Minibinder against a DUF1922 domain-containing protein: what each mutation does

The target is a DUF1922 domain-containing protein from an unclassified Candidatus Bathyarchaeota.

Target sequence: MYMVIVCYTCGRFLLAKVGQKTRRCPYCEARVVLEKARRVAYAKSAQEASNIIRTLKKSKTFPQQPSSHNQ

Starting design, an 80-residue minibinder and the first parent: MSEKLRRVLKTILEEVSSVSSEEDRRLLRKVIVALIEEGIREERGEGEPFSAEDMEMYIYQFEGDGYYEAAAVLRRALNQ

Backbone model:
Amino acid sequence: MYMVIVCYTCGRFLLAKVGQKTRRCPYCEARVVLEKARRVAYAKSAQEASNIIRTLKKSKTFPQQPSSHNQ
Amino acid sequence: MSEKLRRVLKTILEEVSSVSSEEDRRLLRKVIVALIEEGIREERGEGEPFSAEDMEMYIYQFEGDGYYEAAAVLRRALNQ
């Protein structure tokens, strides 16, 4: 069982295994205490968690929309 | 430090300079530091032993974020 969390230091989505205590963020190098991190999704596999991260990045990035309220 | 971890680190170090993406090279260097730190923690009994699953998590993390060159290096290192 895997999860997607938010690194509370840099805000990136991280893949983590359920039951881990900590994970080092590969982007900002902070050691993230997983109990304290916001959990945004669960997945049965690392591949599914990877796909969730990809999808979440797409929803945060709207290259077809201008920088307006919702556009 | 475990022998597998040392071999993985050696492979990453040997391949990082041939990666064309600067951002992927930067991430690989960060992974090198992270793996060294985990090896030190393992020696002190403060962390878990290095495993193939740890590497798969980096691989899938980077593929999800689009850093495919970094992920490919890690896959080769894992399968050496």

Every structure and every ranking below is computed; nobody has measured binding here.

1. The first mutant carries Y to L at position 60 and D to E at position 65, both on the binder's third helix. It ranks about level with the parent, so the parent stays. Y60 packs on the target's A46, Q47 and S50, and its backbone H-bonds to S50; L60 keeps all of that. D65 forms a salt bridge with the target's K57 and an H-bond to Y27. E65 keeps the salt bridge and reaches the backbone of F13, but loses the Y27 bond and the backbone H-bond to K57. The likely reason for the tie is that leucine still offers a greasy surface and glutamate keeps the negative charge.

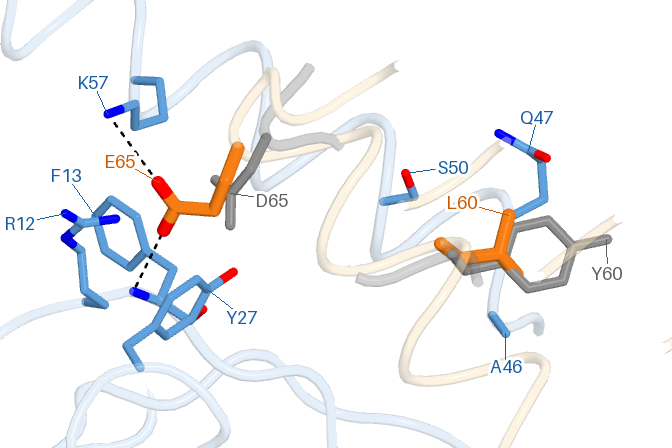
Y60L and D65E, with the old side chains in gray, the new ones in orange and the target's residues, including A46, Q47, S50 and K57, in blue. These views use one predicted model apiece and draw its polar contacts as dashes; a bond that most other predictions lack is treated as absent in the text.

2. Next come D to Q at position 24, on helix 2, and D to Y at position 54, on helix 3. This mutant ranks higher and becomes the new parent. Neither residue has a steady contact with the target, before or after. The modelled changes are elsewhere: the binder's Q61 now packs on the target's P26, and D65 adds a salt bridge with R12. Why two residues off the interface should bring this about isn't clear from the contacts, and the pair can't be split into separate credits.

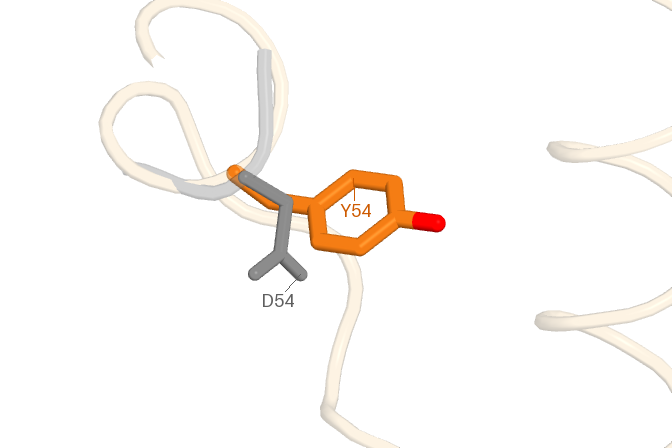
D54Y on helix 3, where no target residue is close enough to be drawn.

3. L to V at position 27, on helix 2, is paired with Y to Q at position 60. The mutant ranks lower than the parent and is dropped. V27 still packs on the target's Y27, and Q60 still packs on A46, Q47 and S50 with its backbone H-bond to S50 intact. Around them, the binder's K30 swaps its H-bond to the backbone of Y27 for packing on P26 and Y27, while Q61 loses its H-bond to the backbone of F13 and its packing on P26. One plausible reason is that both new side chains are smaller or more polar than the ones they replace, so they bury less greasy surface.

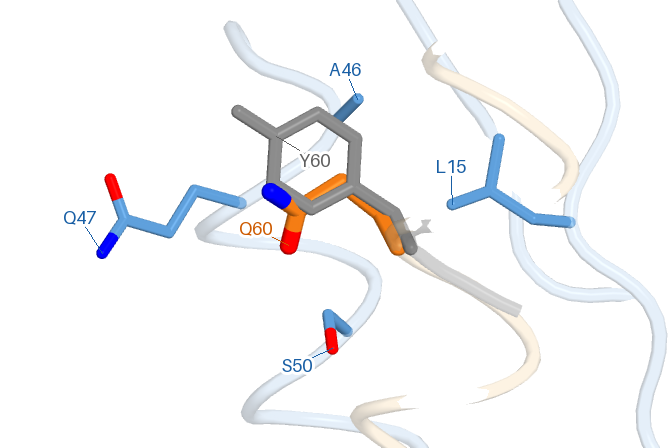
Y60Q beside the target's L15, A46, Q47 and S50.

4. Here E becomes N at position 48 and Y becomes T at position 67, both in loops. The result ranks lower, and the parent is kept. In the parent, E48 H-bonds to the target's Q20, while Y67 H-bonds to R12 and packs on Y27. N48 and T67 have no steady contact at all. Threonine is probably too small to replace a tyrosine that offers both a ring and a hydroxyl, though the loss at position 48 may contribute too.

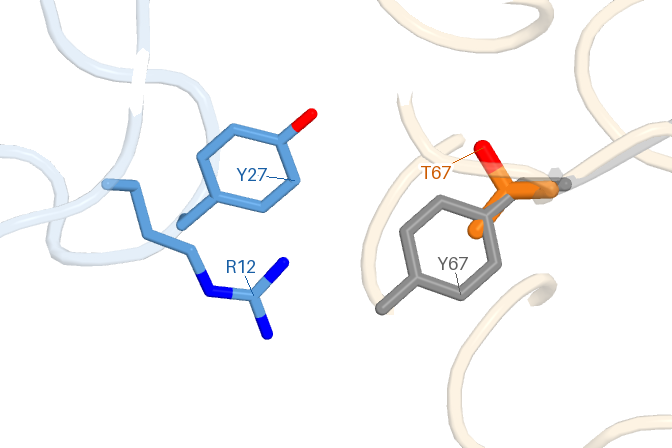
Y67T beside the target's R12 and Y27.

5. Now D to R at position 65 and Y to F at position 67. This one ranks far lower, and the parent stands. The parent's D65 has salt bridges with the target's R12 and K57, and Y67 H-bonds to R12. The mutant's binding pose is not predicted with confidence, so its new contacts can't be read. The simplest inference is charge: an arginine at position 65 would face two basic target residues. How much Y67F adds is unknown.

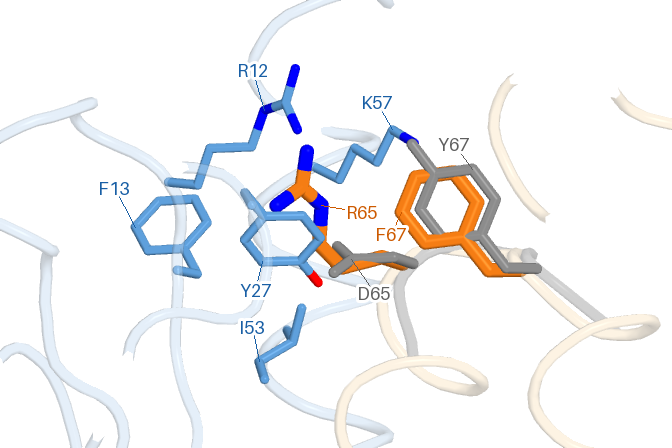
D65R and Y67F near the target's R12, Y27, I53 and K57.

6. E to L at position 37, on helix 2, is combined with D to N at position 65. The mutant falls far below the parent in the ranking and isn't carried forward. E37 has salt bridges with the target's R24 and R31, and L37 only grazes R24. N65 keeps the H-bond to Y27, the backbone H-bond to K57 and the packing there, but not the salt bridges with R12 and K57. Both mutations remove a negative charge that faces basic target residues, which likely explains the drop, but not which one matters more.

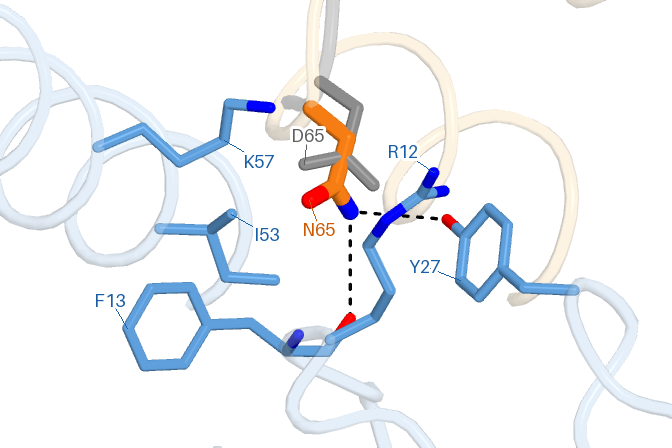
D65N near the target's R12, F13, Y27, I53 and K57.

7. The pair here is L to E at position 27 and Y to R at position 60. It ranks far lower, so the parent remains. L27 packs on the target's Y27, and Y60 on A46, Q47 and S50. No reliable pose is predicted for the mutant, so there are no new contacts to compare. Putting a charge at each of two packing positions is the probable problem.

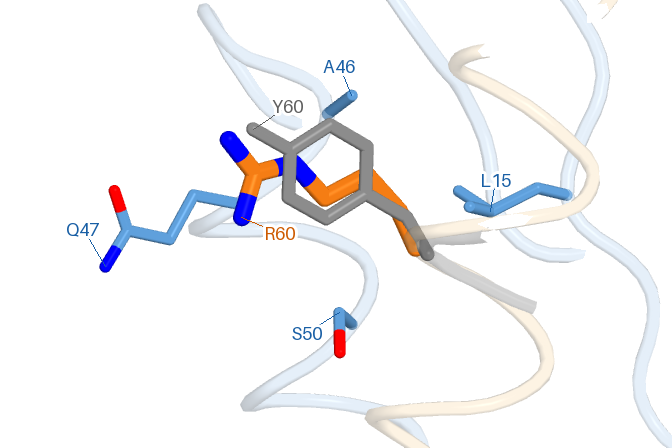
Y60R beside the target's L15, A46, Q47 and S50.

8. M to L at position 57 and Y to I at position 58 sit side by side on helix 3. Together they rank lower, and the parent is unchanged. M57 packs on the target's Y2, L15, A16 and K17; L57 keeps only Y2 and L15. Y58 packs on P26, whereas I58 makes just a marginal contact with R23. Leucine is shorter than methionine and isoleucine lacks tyrosine's ring, so reduced reach is a fair guess, with the blame shared.

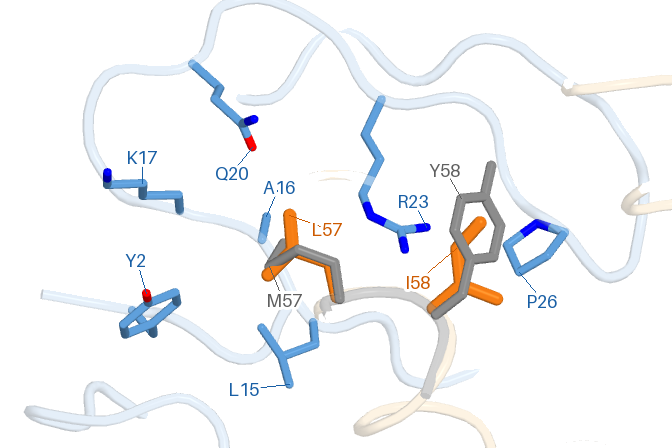
M57L and Y58I, with target residues including Y2, L15, A16, K17 and P26.

9. E to Q at position 63 joins D to R at position 65. The mutant ranks far lower than the parent, which stays in place. The backbone H-bond from position 63 to the target's R54 is gone, leaving Q63 a slight touch on S50. R65 does pack on I53 and K57, but its positive charge sits close to R12 and K57. Q61 also loses its packing on P26 and Y27. Repulsion at position 65 is the likeliest cause, since it replaces two salt bridges.

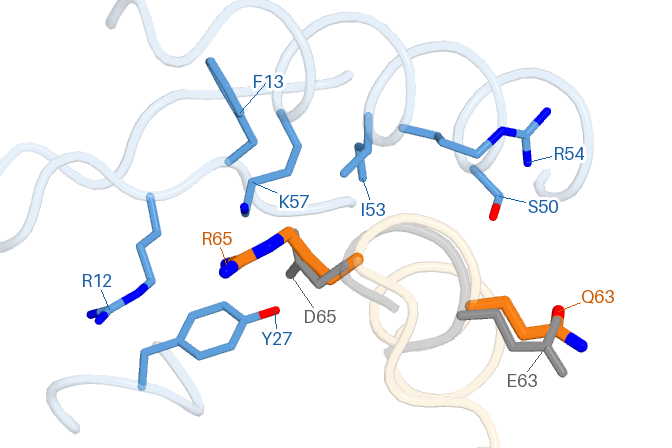
D65R and E63Q, with target residues including R12, S50, I53, R54 and K57.

10. E to R at position 38, on helix 2, comes with E to L at position 63. This mutant ranks higher and takes over as the parent. On paper it loses contacts: E38 has a salt bridge with the target's R31 and R38 has no steady contact, while position 63 gives up its backbone H-bond to R54 and L63 only brushes S50. The contacts don't explain the gain, and the two mutations can't be credited separately.

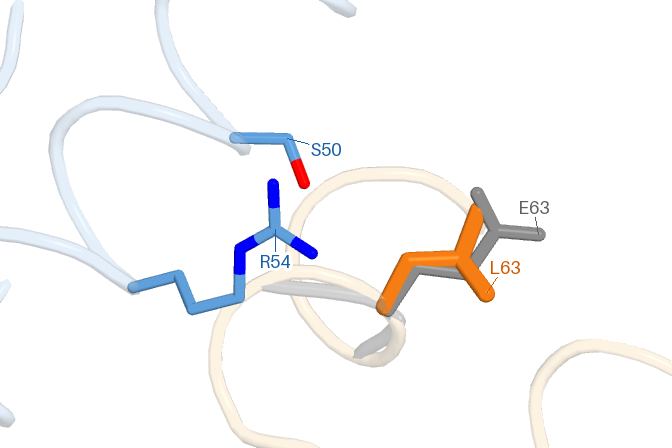
E63L near the target's S50 and R54.

11. Measured against that new parent, R to H at position 29, on helix 2, plus A to D at position 52, on helix 3, ranks about the same. The parent is retained. None of the four side chains, old or new, has a steady contact with the target, which fits the absence of any clear effect.

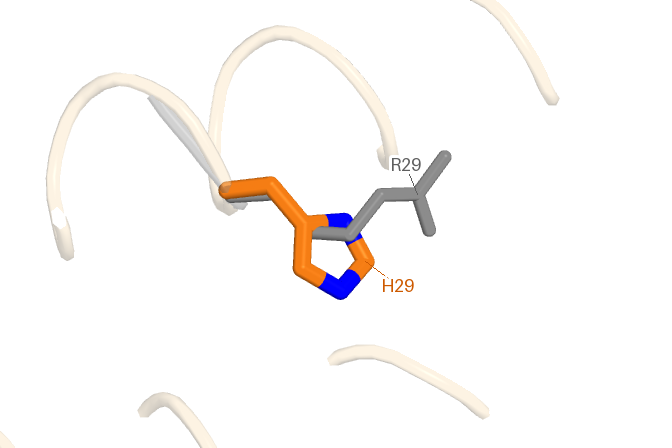
R29H on helix 2, where no target residue is close enough to be drawn.

12. Two helix 3 residues change: E to W at position 53 and Q to M at position 61. The mutant ranks far lower, leaving the parent as it was. E53 H-bonds to the target's Y2 and has a salt bridge with K17; W53 only packs, on K17 and Q20. Q61 H-bonds to the backbone of F13 and L15, and M61 packs nearby without those bonds. Two polar side chains give way to ones that can't replace their polar contacts, a reasonable explanation for the pair.

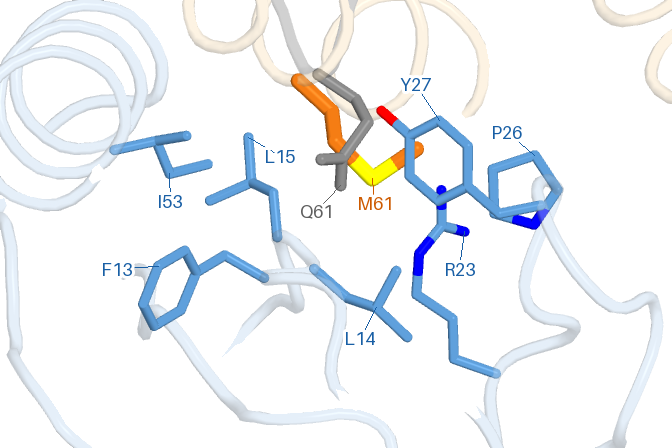
Q61M, with target residues including F13, L14, L15, P26 and Y27.

13. L to F at position 27 is tested with F to N at position 62, on helix 3. It ranks far lower, and the parent holds. F27 actually gains packing, touching the target's P26 as well as Y27. F62 packs on the same two residues, and N62 has no steady contact. Asparagine is small and polar, so the lost aromatic packing at position 62 is the more visible cost, though F27 can't be cleared.

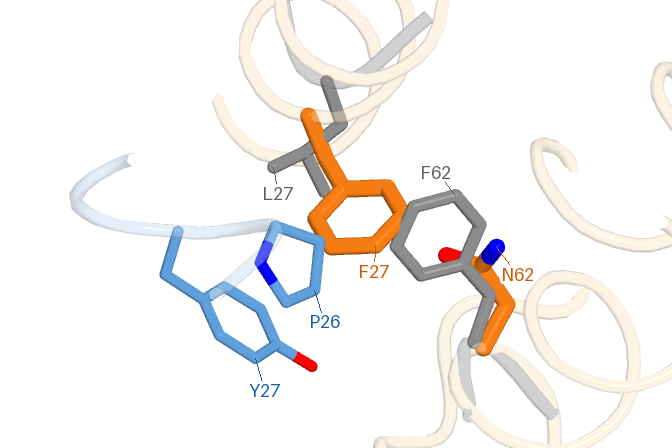
L27F and F62N beside the target's P26 and Y27.

14. This mutant has E to N at position 23, on helix 2, and Q to E at position 61. Again the ranking is far lower and the parent stays. E23 barely reaches the target's R12, and N23 doesn't reach it. E61 keeps its H-bond to the backbone of L15 and gains a salt bridge with R23, but loses the H-bond to the backbone of F13 and the packing on P26 and Y27. The new salt bridge apparently doesn't pay for what the neutral amide was doing.

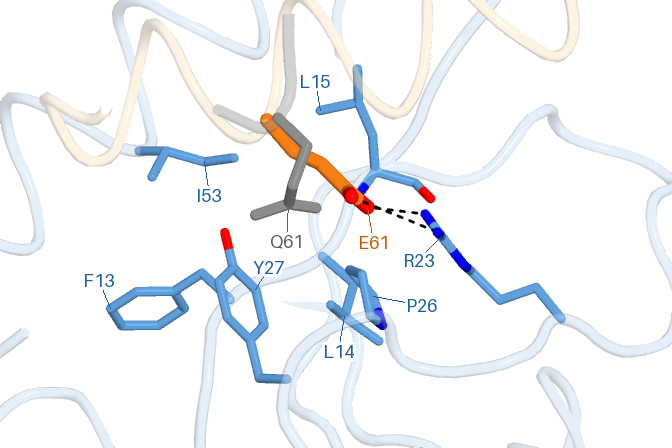
Q61E, with target residues including F13, L15, R23, P26 and Y27.

15. F to I at position 50, in a loop, accompanies Y to L at position 60. The mutant ranks far lower and is set aside. Position 50 has no steady target contact either way, and L60 keeps the tyrosine's packing on the target's A46, Q47 and S50 and the backbone H-bond. Y60L also appears in mutant 1, which holds level on an earlier parent, so suspicion leans towards F50I. The contacts don't show why.

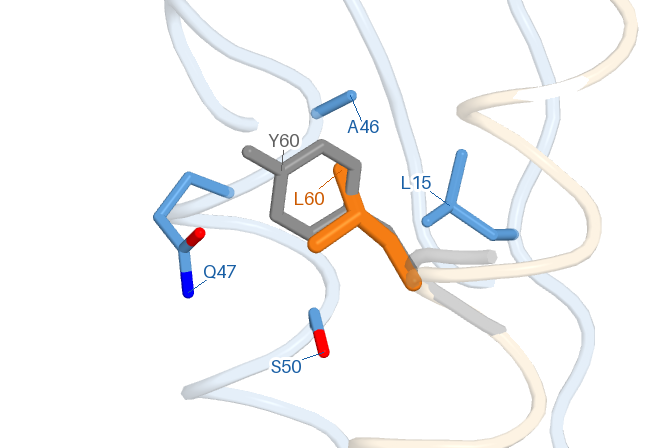
Y60L beside the target's L15, A46, Q47 and S50.

16. L to M at position 27 and Y to R at position 67 go in together. The outcome is a far lower rank, with no change of parent. M27 still packs on the target's Y27. R67 loses the H-bond to R12 and the packing on Y27, and its charge lies near R12 and K57. New salt bridges, from E23 to R12 and from K30 to E29, don't rescue the mutant. Like charges around position 67 are the probable reason.

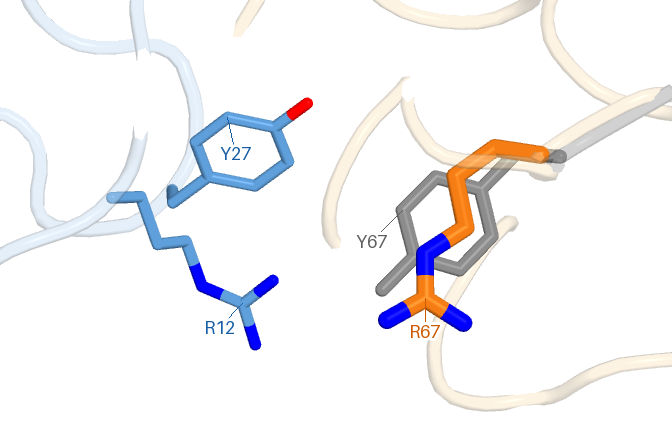
Y67R beside the target's R12 and Y27.

17. E to Q at position 48 and M to F at position 57 form the next pair. It ranks far lower than the parent, which is kept. Q48 loses the H-bond to the target's Q20. M57 packs on Y2, L15, A16, K17 and R23, and F57 gives up Y2 and K17. A rigid ring may simply suit this spread of contacts less well than a flexible methionine, but the change at position 48 is also in play.

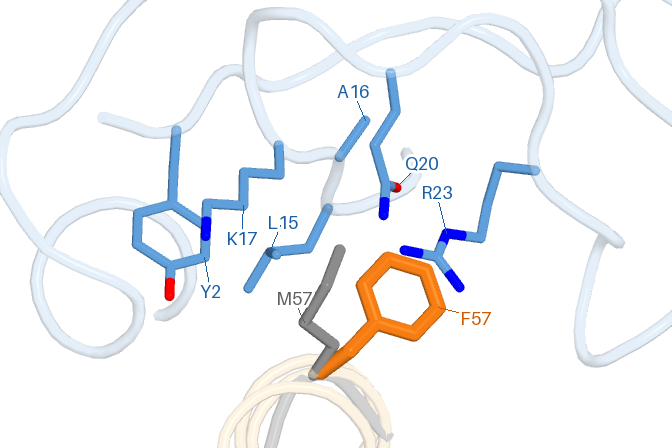
M57F, with target residues including Y2, L15, A16, K17 and R23.

18. Neighbours on helix 3 change here, Y to H at position 60 and Q to Y at position 61. The mutant ranks far lower, so the parent survives. Its pose isn't predicted confidently, and no new contacts can be trusted. What is at stake is Y60's packing on the target's A46, Q47 and S50 and Q61's H-bonds to the backbone of F13 and L15. Tyrosine is much bulkier than glutamine, so crowding at position 61 is possible.

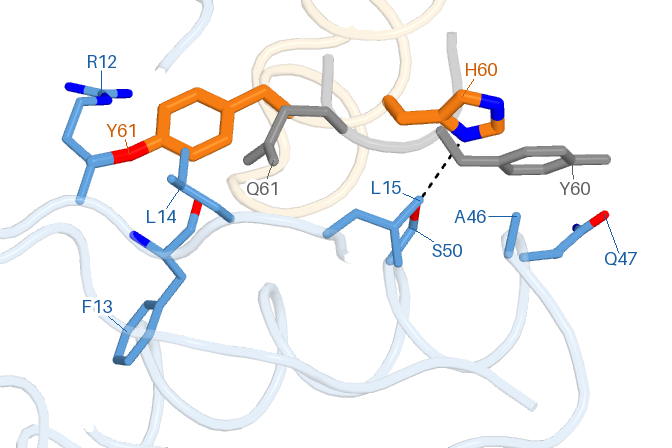
Q61Y and Y60H, with target residues including F13, L15, A46, Q47 and S50.

19. Finally, R to Q at position 41, on helix 2, with D to H at position 65. This ranks far lower, and the parent is not replaced. R41 sits near the target's R31, a like charge that Q41 removes. H65 packs on R12, F13, Y27, I53 and K57 and H-bonds to the backbone of F13, yet it loses the salt bridge with K57 and the H-bond to Y27. More packing doesn't seem to make up for the missing negative charge.

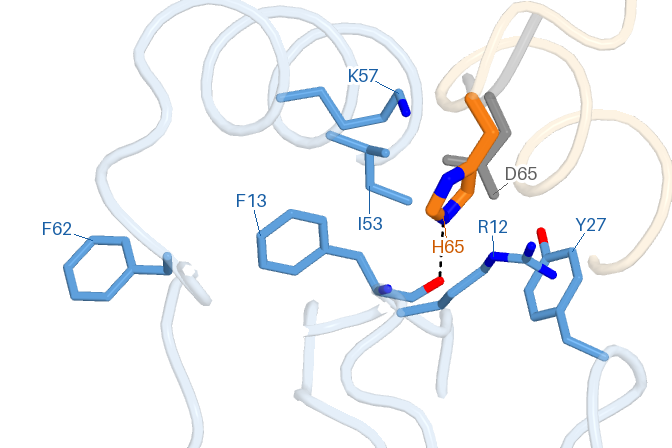
D65H, with target residues including R12, F13, Y27, I53 and K57.

The best design overall is therefore mutant 10, which carries D24Q, D54Y, E38R and E63L and ranks far higher than the starting design.

Best design: MSEKLRRVLKTILEEVSSVSSEEQRRLLRKVIVALIERGIREERGEGEPFSAEYMEMYIYQFLGDGYYEAAAVLRRALNQ

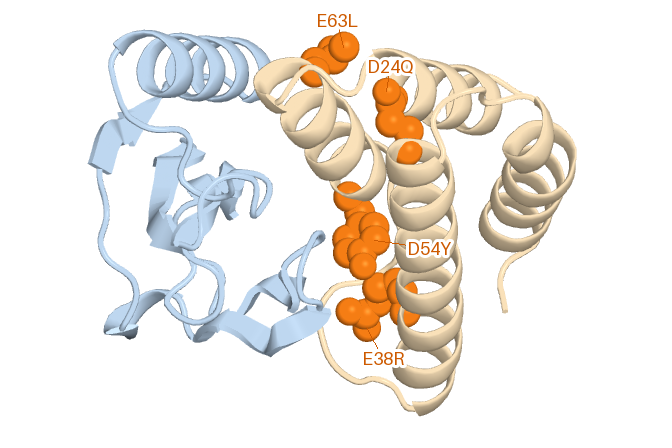
The whole final complex, with the target in pale blue, the binder in pale orange and the side chains that differ from the start as orange spheres.

So what does this target want from a binder? The predictions favor an interface carried mostly by helix 3, with support from helix 2 and the loop residue Y67. Most mutations were tested in pairs, so read these as leanings.

Position 65 should be acidic, facing the target's R12 and K57. Glutamate holds level in its one test, while asparagine, histidine and arginine all appear in mutants that rank far lower. Acids at positions 37 and 53 also look worth keeping, opposite R24 and K17, on thinner evidence.

Position 61 favors glutamine, whose side chain bonds to the target's backbone at F13 and L15 and packs as well. Methionine, glutamate and tyrosine all come out far lower. Position 57 favors methionine over leucine or phenylalanine. Position 60 wants a side chain that packs on A46, Q47 and S50: tyrosine is safest, leucine may do, and glutamine, arginine and histidine look poor.

Around the target's P26 and Y27, keep L27, Y58 and F62. Y67 seems to need both its ring and its hydroxyl, since threonine, phenylalanine and arginine all rank lower.

Avoid adding positive charge near R12 and K57, and avoid putting charge where a residue packs. Don't judge a mutation by its contacts alone, either: both steps up involve residues that make no new direct contact of any weight, and their gains remain unexplained.